# Designing an antibody against a Kytococcus acetyltransferase

The target, a predicted acetyltransferase from Kytococcus (possibly a single domain): MSEVTIRSNPETSRYEALLDGEVVGLADYRLAGQTMEITHTETDAGHQGQGIAGQVVRTALDDARSKGLSVIPTCPYVENWISEHPDYQDLLAEKR

The starting antibody Fv: VH: EVQLVESGGGLVQPGRSLRLSCAASGFNFDYGNMHWVRQAPGKGLEWVSGINGILGRTDYADSVKGRFTISRDNAKNSLYLQMNSLRAEDTALYYCAKDEFDDDDDNRYLAYWGQGTLVTVSS VL: DIQMTQSPSSLSASVGDRVTITCRASQSIGIALNWFQHKPGKAPKLLIYGASSLQSGVPSRFSGSGSGTDFTLTISSLQPEDFATYYCQQSYFYTPTTFGQGTKLEIK

Co-folded model of the target and the binder:
């Protein structure tokens, strides 16, 4: 069922979910030094409830880990996502 | 298993202060989003305040803004509600709650609740 | 911010009946709508999250539907233990969460 592909678009500083060539989800970020701040997420209204936002966020966080970056999840969706995914909590720039 | 135990309720005069506590166990408290919800006698449930686990953001119902402060102490696995300038309408059973988040629809639902602690504000 | 209006405020029904409770949001909340059961002397219990997802351990006679502004909780065959007050809760992520005023279900 996951026919969505996720791509990095560094020219627009976002990750994009593509379905049949159309962007159906995204996560915007800012880079500052060793930190990726994920500022905004969207899922197309016609595609909500299909796990797209979670796939975009997971890909962005996996990519941040591979690049040695820490993460600031200012987007409320990403903040809530990380709170439920312990394997990604080591990425947080501010430790609690 | 997730457990939440509230304490600190009691009888207090209007204009005074009271601090509620909630002892949490059974999950990683450091990252859990926590809430206070109350029910006044004969009334429905009213969300009072919440604090996020990751960035520590807080929010409050309009009825308590400026008077109540939510806080957490991760070393003690504890959530607090400092209630200042108490009024008769603050009389209620106060519940501690922990949410969970649905990845797909940005939905934070109050999955776990304590049994509540009673606050009575009366002359 | 977002007001939640439940209908009816109270309801009497017999064991075995199909019961429907509705909740309307003052603005679209997508599917960020949850349903709770609350019995006197007990903590509220989550039944349905995300409009239609059944919480673990909740009997399959409970179901939820809806999106946007109009939502429904259905009990397909009412049981004696279902006597309670039911609340909807909106949890749309940019606003403080709010509850509906409750629906008291009494069993004849």
């Amino acid at each position: 069922m996951s026919e969505v592909t996720i791509r990095s678009n560094p020219e627009t500083s976002r990750y994009e979910a593509l379905l049949d060539g159309e962007v159906v989800g995204l996560a915007d970020y800012r880079l500052a030094g060793q930190t990726m701040e994920i500022t905004h997420t969207e899922t197309d209204a016609g595609h909500q409830g299909q796990g797209i936002a979670g796939q975009v966020v997971r890909t962005a966080l996996d990519d941040a880990r591979s690049k040695g970056l820490s993460v600031i999840p200012t987007c409320p969706y990403v903040e809530n996502w990380i709170s439920e995914h312990p394997d990604y909590q080591d990425l947080l720039a501010e430790k609690r | 298993e997730v457990q939440l135990v509230e304490s600190g309720g009691g009888l207090v005069q209007p204009g005074r202060s009271l601090r509620l506590s909630c002892a949490a166990s059974g999950f990683n408290f450091d990252y859990g989003n926590m809430h206070w919800v109350r029910q006044a006698p004969g009334k429905g449930l009213e969300w009072v305040s919440g604090i996020n686990g990751i960035l520590g953001r807080t929010d409050y119902a309009d009825s308590v803004k400026g008077r109540f402060t939510i806080s957490r102490d991760n070393a003690k696995n504890s959530l607090y509600l400092q209630m200042n300038s108490l009024r008769a309408e603050d009389t209620a059973l106060y519940y501690c709650a922990k949410d969970e988040f649905d990845d797909d629809d940005d939905n934070r639902y109050l999955a776990y609740w304590g049994q509540g602690t009673l606050v009575t504000v009366s002359s | 911010d977002i007001q939640m209006t439940q209908s009816p405020s109270s309801l009497s029904a017999s064991v075995g009946d199909r019961v429907t409770i509705t909740c309307r949001a003052s603005q679209s909340i997508g599917i960020a709508l949850n349903w709770f059961q609350h019995k006197p002397g007990k903590a509220p219990k989550l039944l349905i999250y995300g409009a239609s997802s059944l919480q673990s351990g909740v009997p399959s006679r409970f179901s939820g539907s809806g999106s946007g502004t109009d939502f429904t909780l259905t009990i397909s065959s009412l049981q004696p233990e279902d006597f309670a007050t039911y609340y909807c809760q909106q949890s749309y992520f940019y606003t403080p969460t709010t509850f509906g005023q409750g629906t008291k279900l009494e069993i004849k």

Antibody residues carry H: for heavy chain or L: for light, numbered sequentially along each chain; unprefixed residues belong to the target. All structures and outcomes here were computed, and none was measured.

The site centered on the helical stretch from Tyr77 to Glu84. H:Phe101 lay against Tyr77, Asn80, Trp81 and Glu84, while H:Asn52, H:Ile54, H:Leu55 and H:Arg57 gathered around Glu79. H:Asp104 reached a loop at Gly49 and Gly51, and the light chain touched Pro76.

## Trial 1: H:tyrosine 31 to lysine, H:aspartate 99 to tyrosine

These replacements together left predicted affinity about level. H:Lys31 kept the tyrosine's contact with Gln89 but lost Leu92, while H:Tyr99 removed a negative charge beside Glu84. Loss and relief may have cancelled, and the starting design remained the current lead.

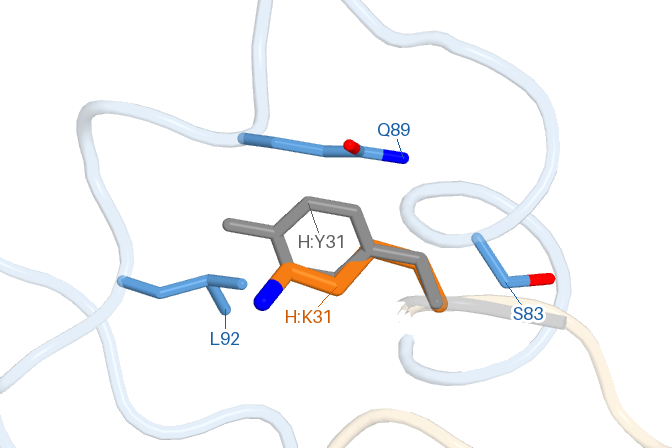
H:tyrosine 31 (gray) to lysine (orange), with target residues Ser83, Gln89 and Leu92 in blue. Here and below, any dashes link polar atoms that lie close in one sampled model; the text follows the consensus of the predictions, so the two can differ.

## Trial 2: H:isoleucine 54 to tyrosine

Predicted affinity fell with tyrosine here. Isoleucine had nestled among Pro73, Glu79, Ile82, Ser83 and Leu92, whereas tyrosine could not be placed reliably. Its ring may be too large for this partly hydrophobic patch.

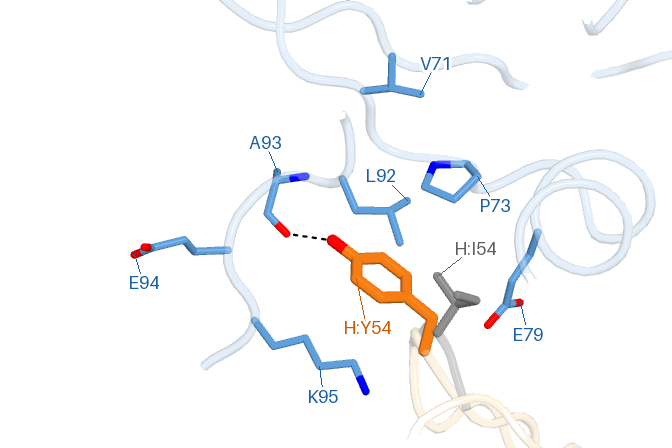
H:isoleucine 54 to tyrosine, near Pro73, Glu79 and Leu92.

## Trial 3: L:phenylalanine 93 to tyrosine

Adding this hydroxyl made little difference to predicted affinity. The ring kept Pro76 and also reached Tyr77, but the replacement was not retained.

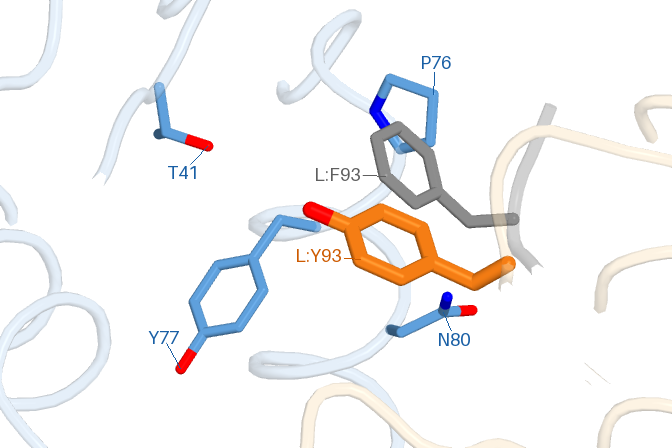
L:phenylalanine 93 to tyrosine, with Thr41, Pro76, Tyr77 and Asn80.

## Trial 4: H:aspartate 103 to isoleucine

With isoleucine, predicted affinity fell. Aspartate had rested against Trp81 and hydrogen-bonded through its backbone to Tyr77. The new residue's placement was uncertain, so a poor fit for a branched, nonpolar side chain is only a possibility.

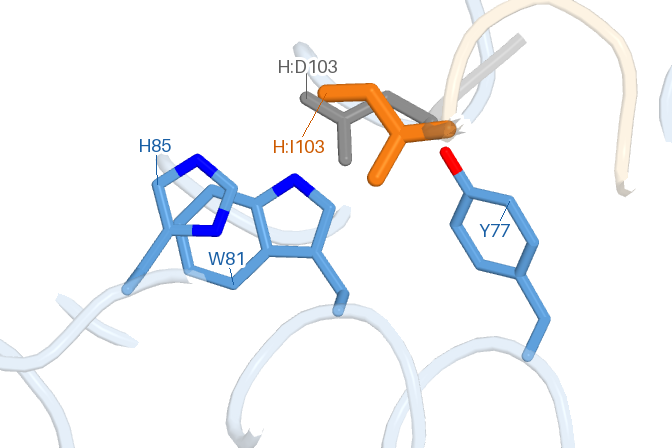
H:aspartate 103 to isoleucine, beside Tyr77, Trp81 and His85.

## Trial 5: H:phenylalanine 101 to asparagine

Predicted affinity fell sharply on this replacement. The phenyl ring had spanned Tyr77, Asn80, Trp81 and Glu84, while asparagine had no dependable modelled position. A small polar group probably cannot cover this aromatic face of the helix.

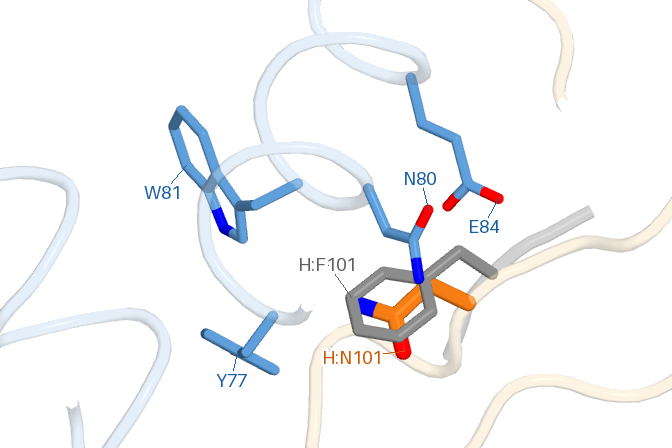
H:phenylalanine 101 to asparagine, with Tyr77, Asn80, Trp81 and Glu84.

## Trial 6: H:isoleucine 54 to valine, H:aspartate 104 to histidine

Predicted affinity rose, making this double replacement the current lead. H:Val54 gave up Pro73 but kept Glu79, Ile82, Ser83 and Leu92. H:His104 lost the aspartate's packing against Gly49 and bonded to Gly51 backbone to backbone, while H:Asp106 gained a hydrogen bond to Tyr77. Shedding negative charge may suit this acidic target, but neither replacement was tested alone.

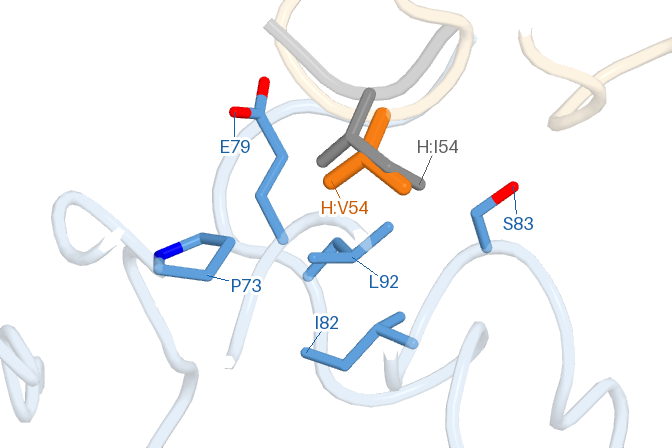
H:isoleucine 54 to valine, among Pro73, Glu79, Ile82, Ser83 and Leu92.

## Trial 7: H:aspartate 105 to leucine

Leucine brought a rise in predicted affinity and was carried forward. Both residues only grazed Gly49, suggesting an indirect effect. H:Asp103 gained a salt bridge to Arg58 and H:Asp106 engaged Gly51, although H:Asn52 and H:Leu55 lost hydrogen bonds to Glu79. Removing a charge may have let this aspartate-rich loop settle differently.

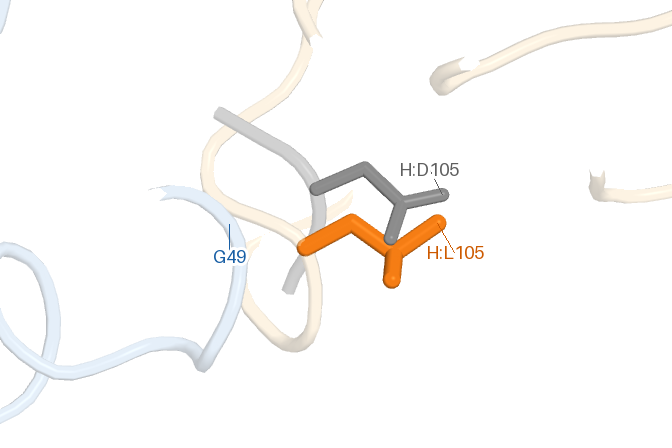
H:aspartate 105 to leucine, near Gly49.

## Trial 8: L:phenylalanine 93 to tyrosine

Repeated on the current lead, this replacement made predicted affinity fall. Phenylalanine now lay against Tyr77 and Asn80, but tyrosine held no lasting contact, and neighboring L:Tyr94 lost its hydrogen bonds to Thr41. The altered surroundings may explain why a once neutral change now carried a cost.

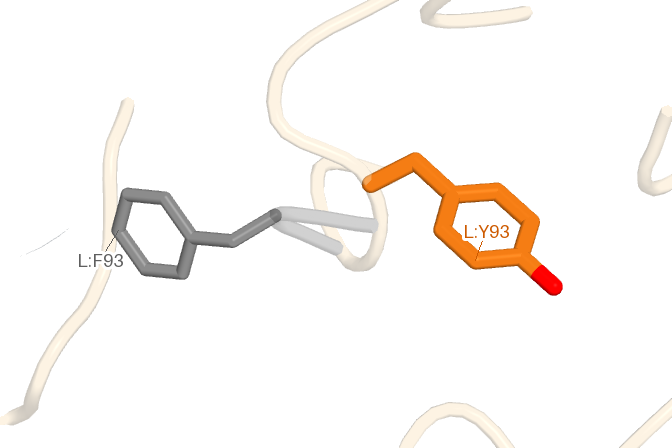
L:phenylalanine 93 to tyrosine, with the old binder overlaid on the new pose and no target residue close enough to draw.

## Trial 9: H:aspartate 30 to asparagine

Swapping this acid for its amide produced a fall in predicted affinity. Either residue merely brushed Arg96, while elsewhere H:Asp103 lost its salt bridge to Arg58. Weaker long-range attraction to Arg96 is plausible, though the local contacts offer no explanation.

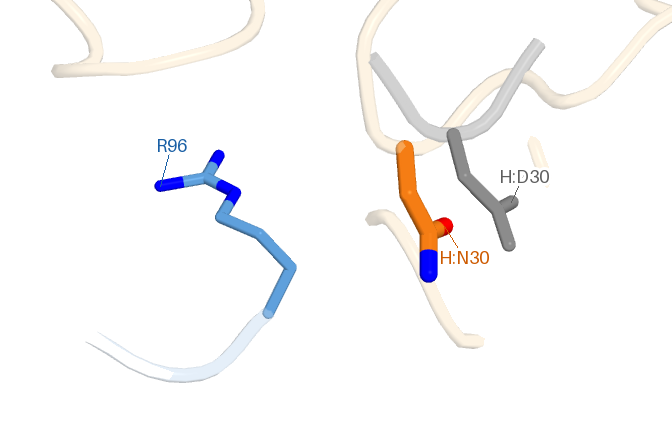
H:aspartate 30 to asparagine, near Arg96.

## Trial 10: H:leucine 55 to isoleucine, L:glycine 30 to phenylalanine

For this pair, predicted affinity fell. H:Ile55 kept Pro73 and Glu79 but lost leucine's backbone hydrogen bond to Arg96. L:Phe30 lay against Gln48 and Gly49, where glycine had hardly reached. Meanwhile H:Phe101 lost Glu84, and H:Asp103 lost Arg58 and His85, perhaps outweighing the new packing. The blame cannot be assigned to either replacement.

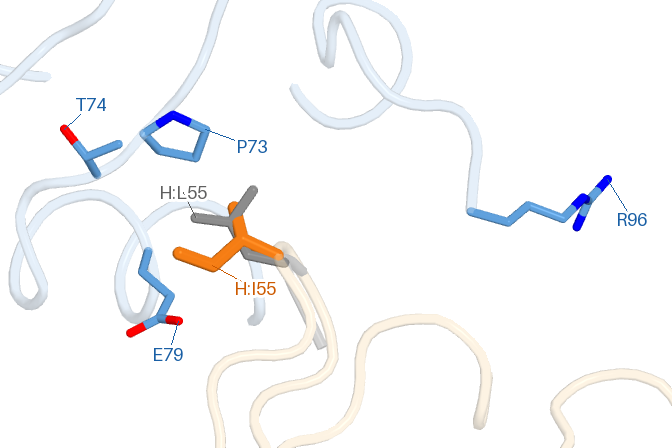
H:leucine 55 to isoleucine, with Pro73, Thr74, Glu79 and Arg96.

## Trial 11: H:phenylalanine 101 to tryptophan

Predicted affinity held roughly steady with tryptophan, so phenylalanine stayed. The larger ring kept the same partners and added His85, while the bridge from H:Asp103 to Arg58 disappeared. Alongside the asparagine result, this suggests that an aromatic face matters here but extra area adds little.

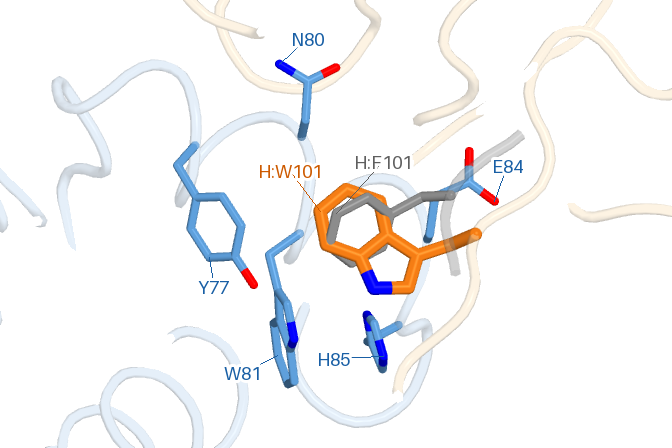
H:phenylalanine 101 to tryptophan, with Tyr77, Asn80, Trp81, Glu84 and His85.

## Trial 12: H:aspartate 103 to asparagine

Predicted affinity fell when this charge was neutralized. Aspartate had formed a salt bridge with Arg58 and a hydrogen bond with His85; asparagine instead met Trp81 and, through its backbone, Tyr77. Their similar shapes point to the carboxylate as useful, though H:Lys98 also lost a salt bridge to Glu84.

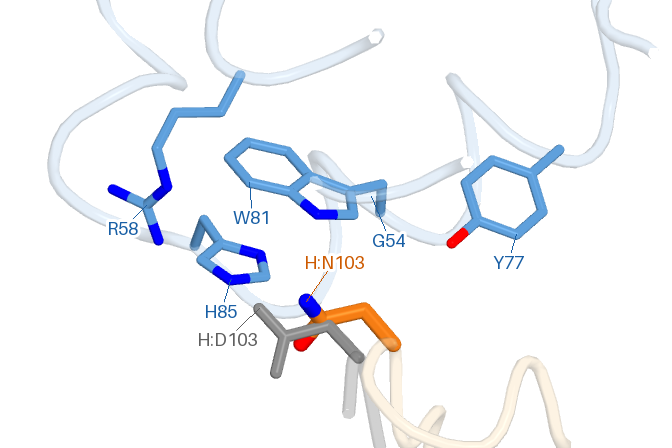
H:aspartate 103 to asparagine, among Arg58, Tyr77, Trp81 and His85.

## Trial 13: H:histidine 104 to tyrosine, L:phenylalanine 93 to tyrosine, L:tyrosine 94 to phenylalanine

Predicted affinity rose, and all three replacements entered the current lead. H:Tyr104 traded histidine's backbone hydrogen bond for packing along Gly49, Gln50 and Gly51, where glycines leave the backbone accessible to a flat ring. The light-chain residues let go of Tyr77, Asn80 and Thr41. H:Asn52 and H:Leu55 regained their bonds to Glu79, while H:Asp103 lost Arg58.

Because L:Tyr93 alone had been unfavorable on the same design, the gain probably involved the other replacements, but neither was isolated.

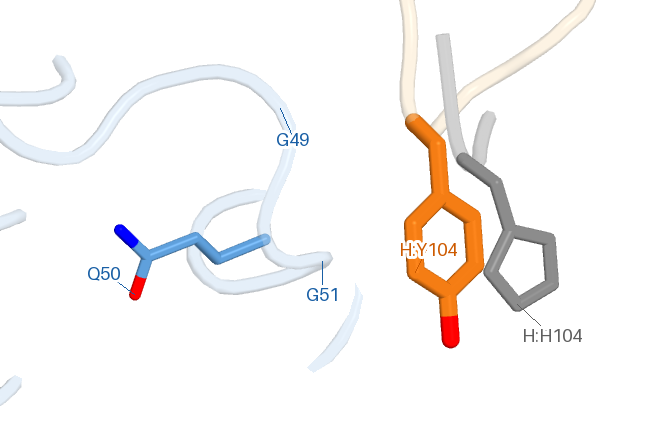
H:histidine 104 to tyrosine beside Gly49, Gln50 and Gly51, with the old binder overlaid on the new pose.

## Trial 14: H:glutamate 100 to tyrosine, H:aspartate 103 to serine

Together, these replacements led to a fall in predicted affinity. H:Tyr100 leaned on Glu84, which glutamate had scarcely met, but H:Phe101 lost its packing there. H:Ser103 kept the backbone bond to Tyr77 yet lost aspartate's hydrogen bond and packing with Trp81. Serine may be too short, although either change could be responsible.

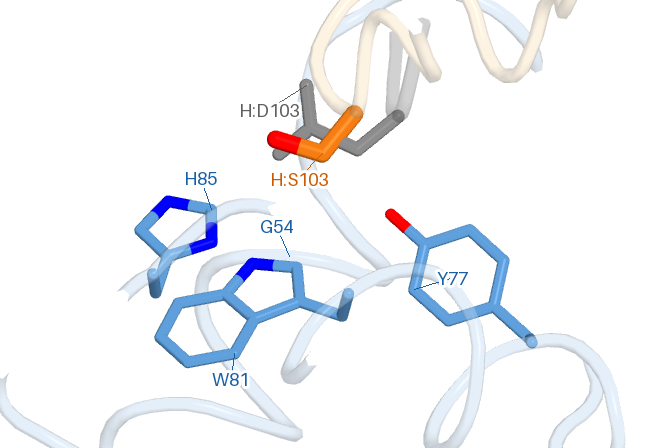
H:aspartate 103 to serine, with Gly54, Tyr77, Trp81 and His85.

## Trial 15: H:arginine 57 to lysine, H:glutamate 100 to tyrosine, H:aspartate 103 to serine

This combination left predicted affinity essentially unchanged and was not adopted. H:Tyr100 and H:Ser103 behaved as before, while H:Lys57 lost arginine's salt bridge to Glu79 and hydrogen bond to the Thr74 backbone. Elsewhere, H:Asn28 gained a hydrogen bond to Gln89. Lysine apparently offset the other pair's cost, for reasons the contacts leave unclear.

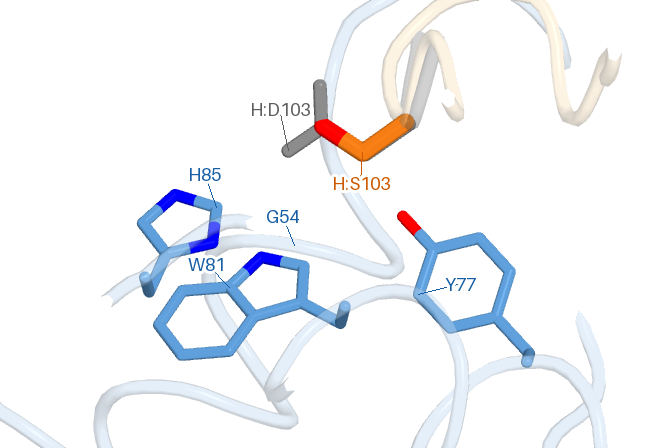
H:aspartate 103 to serine in the triple replacement, near Gly54, Tyr77, Trp81 and His85.

## Trial 16: H:asparagine 28 to aspartate

With aspartate here, predicted affinity fell steeply. Both residues only skimmed Gln89, so direct contacts do not account for it. Repulsion is one possibility, since Asp87 and Asp90 lie close to Gln89 in the target sequence.

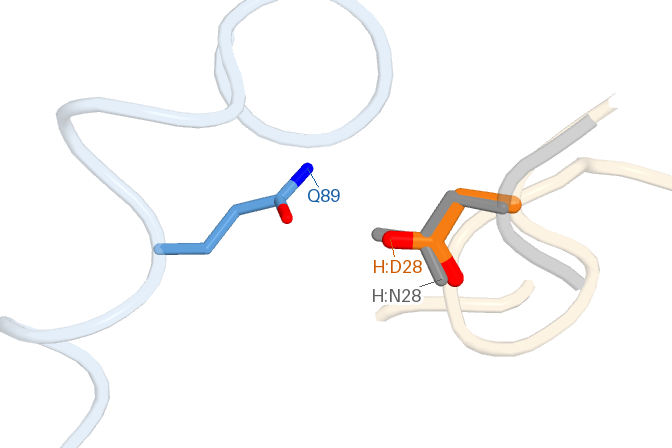
H:asparagine 28 to aspartate, near Gln89.

## The final design

The best design came from trial 13, with predicted affinity far above the start. It carried H:Val54, H:Tyr104, H:Leu105, L:Tyr93 and L:Phe94, and its interface was modelled with confidence.

Its sequence: VH: EVQLVESGGGLVQPGRSLRLSCAASGFNFDYGNMHWVRQAPGKGLEWVSGINGVLGRTDYADSVKGRFTISRDNAKNSLYLQMNSLRAEDTALYYCAKDEFDDYLDNRYLAYWGQGTLVTVSS VL: DIQMTQSPSSLSASVGDRVTITCRASQSIGIALNWFQHKPGKAPKLLIYGASSLQSGVPSRFSGSGSGTDFTLTISSLQPEDFATYYCQQSYYFTPTTFGQGTKLEIK

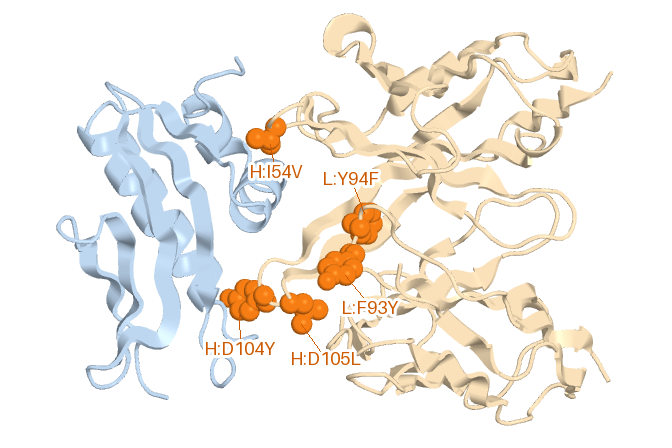
The final complex, with the target pale blue, the binder pale orange and side chains changed from the start as orange spheres.

## What this target wants

The predictions favor an interface carried by the heavy chain. The clearest preferences are an aromatic ring at H:101 against Tyr77 and Trp81, aspartate at H:103, whose partners shifted between designs, and leucine over aspartate at H:105. A compact hydrophobic residue at H:54 near Ile82 and Leu92 and tyrosine at H:104 along the glycine loop also appear suitable, though valine and tyrosine each arrived with other changes.

Around this core, the final model has H:Tyr31 against Gln89 and Leu92, H:Leu55 against Pro73, and polar partners for Asn80 (H:Asn33) and Glu79 (H:Asn52 and H:Arg57, though lysine was tolerated at H:57 in combination).

The predictions argue against a bulky ring at H:54, a small polar residue at H:101 and uncharged replacements at H:103. Charge needs judging position by position, even at the rim: they favor keeping aspartate at H:30, and strongly disfavor introducing it at H:28.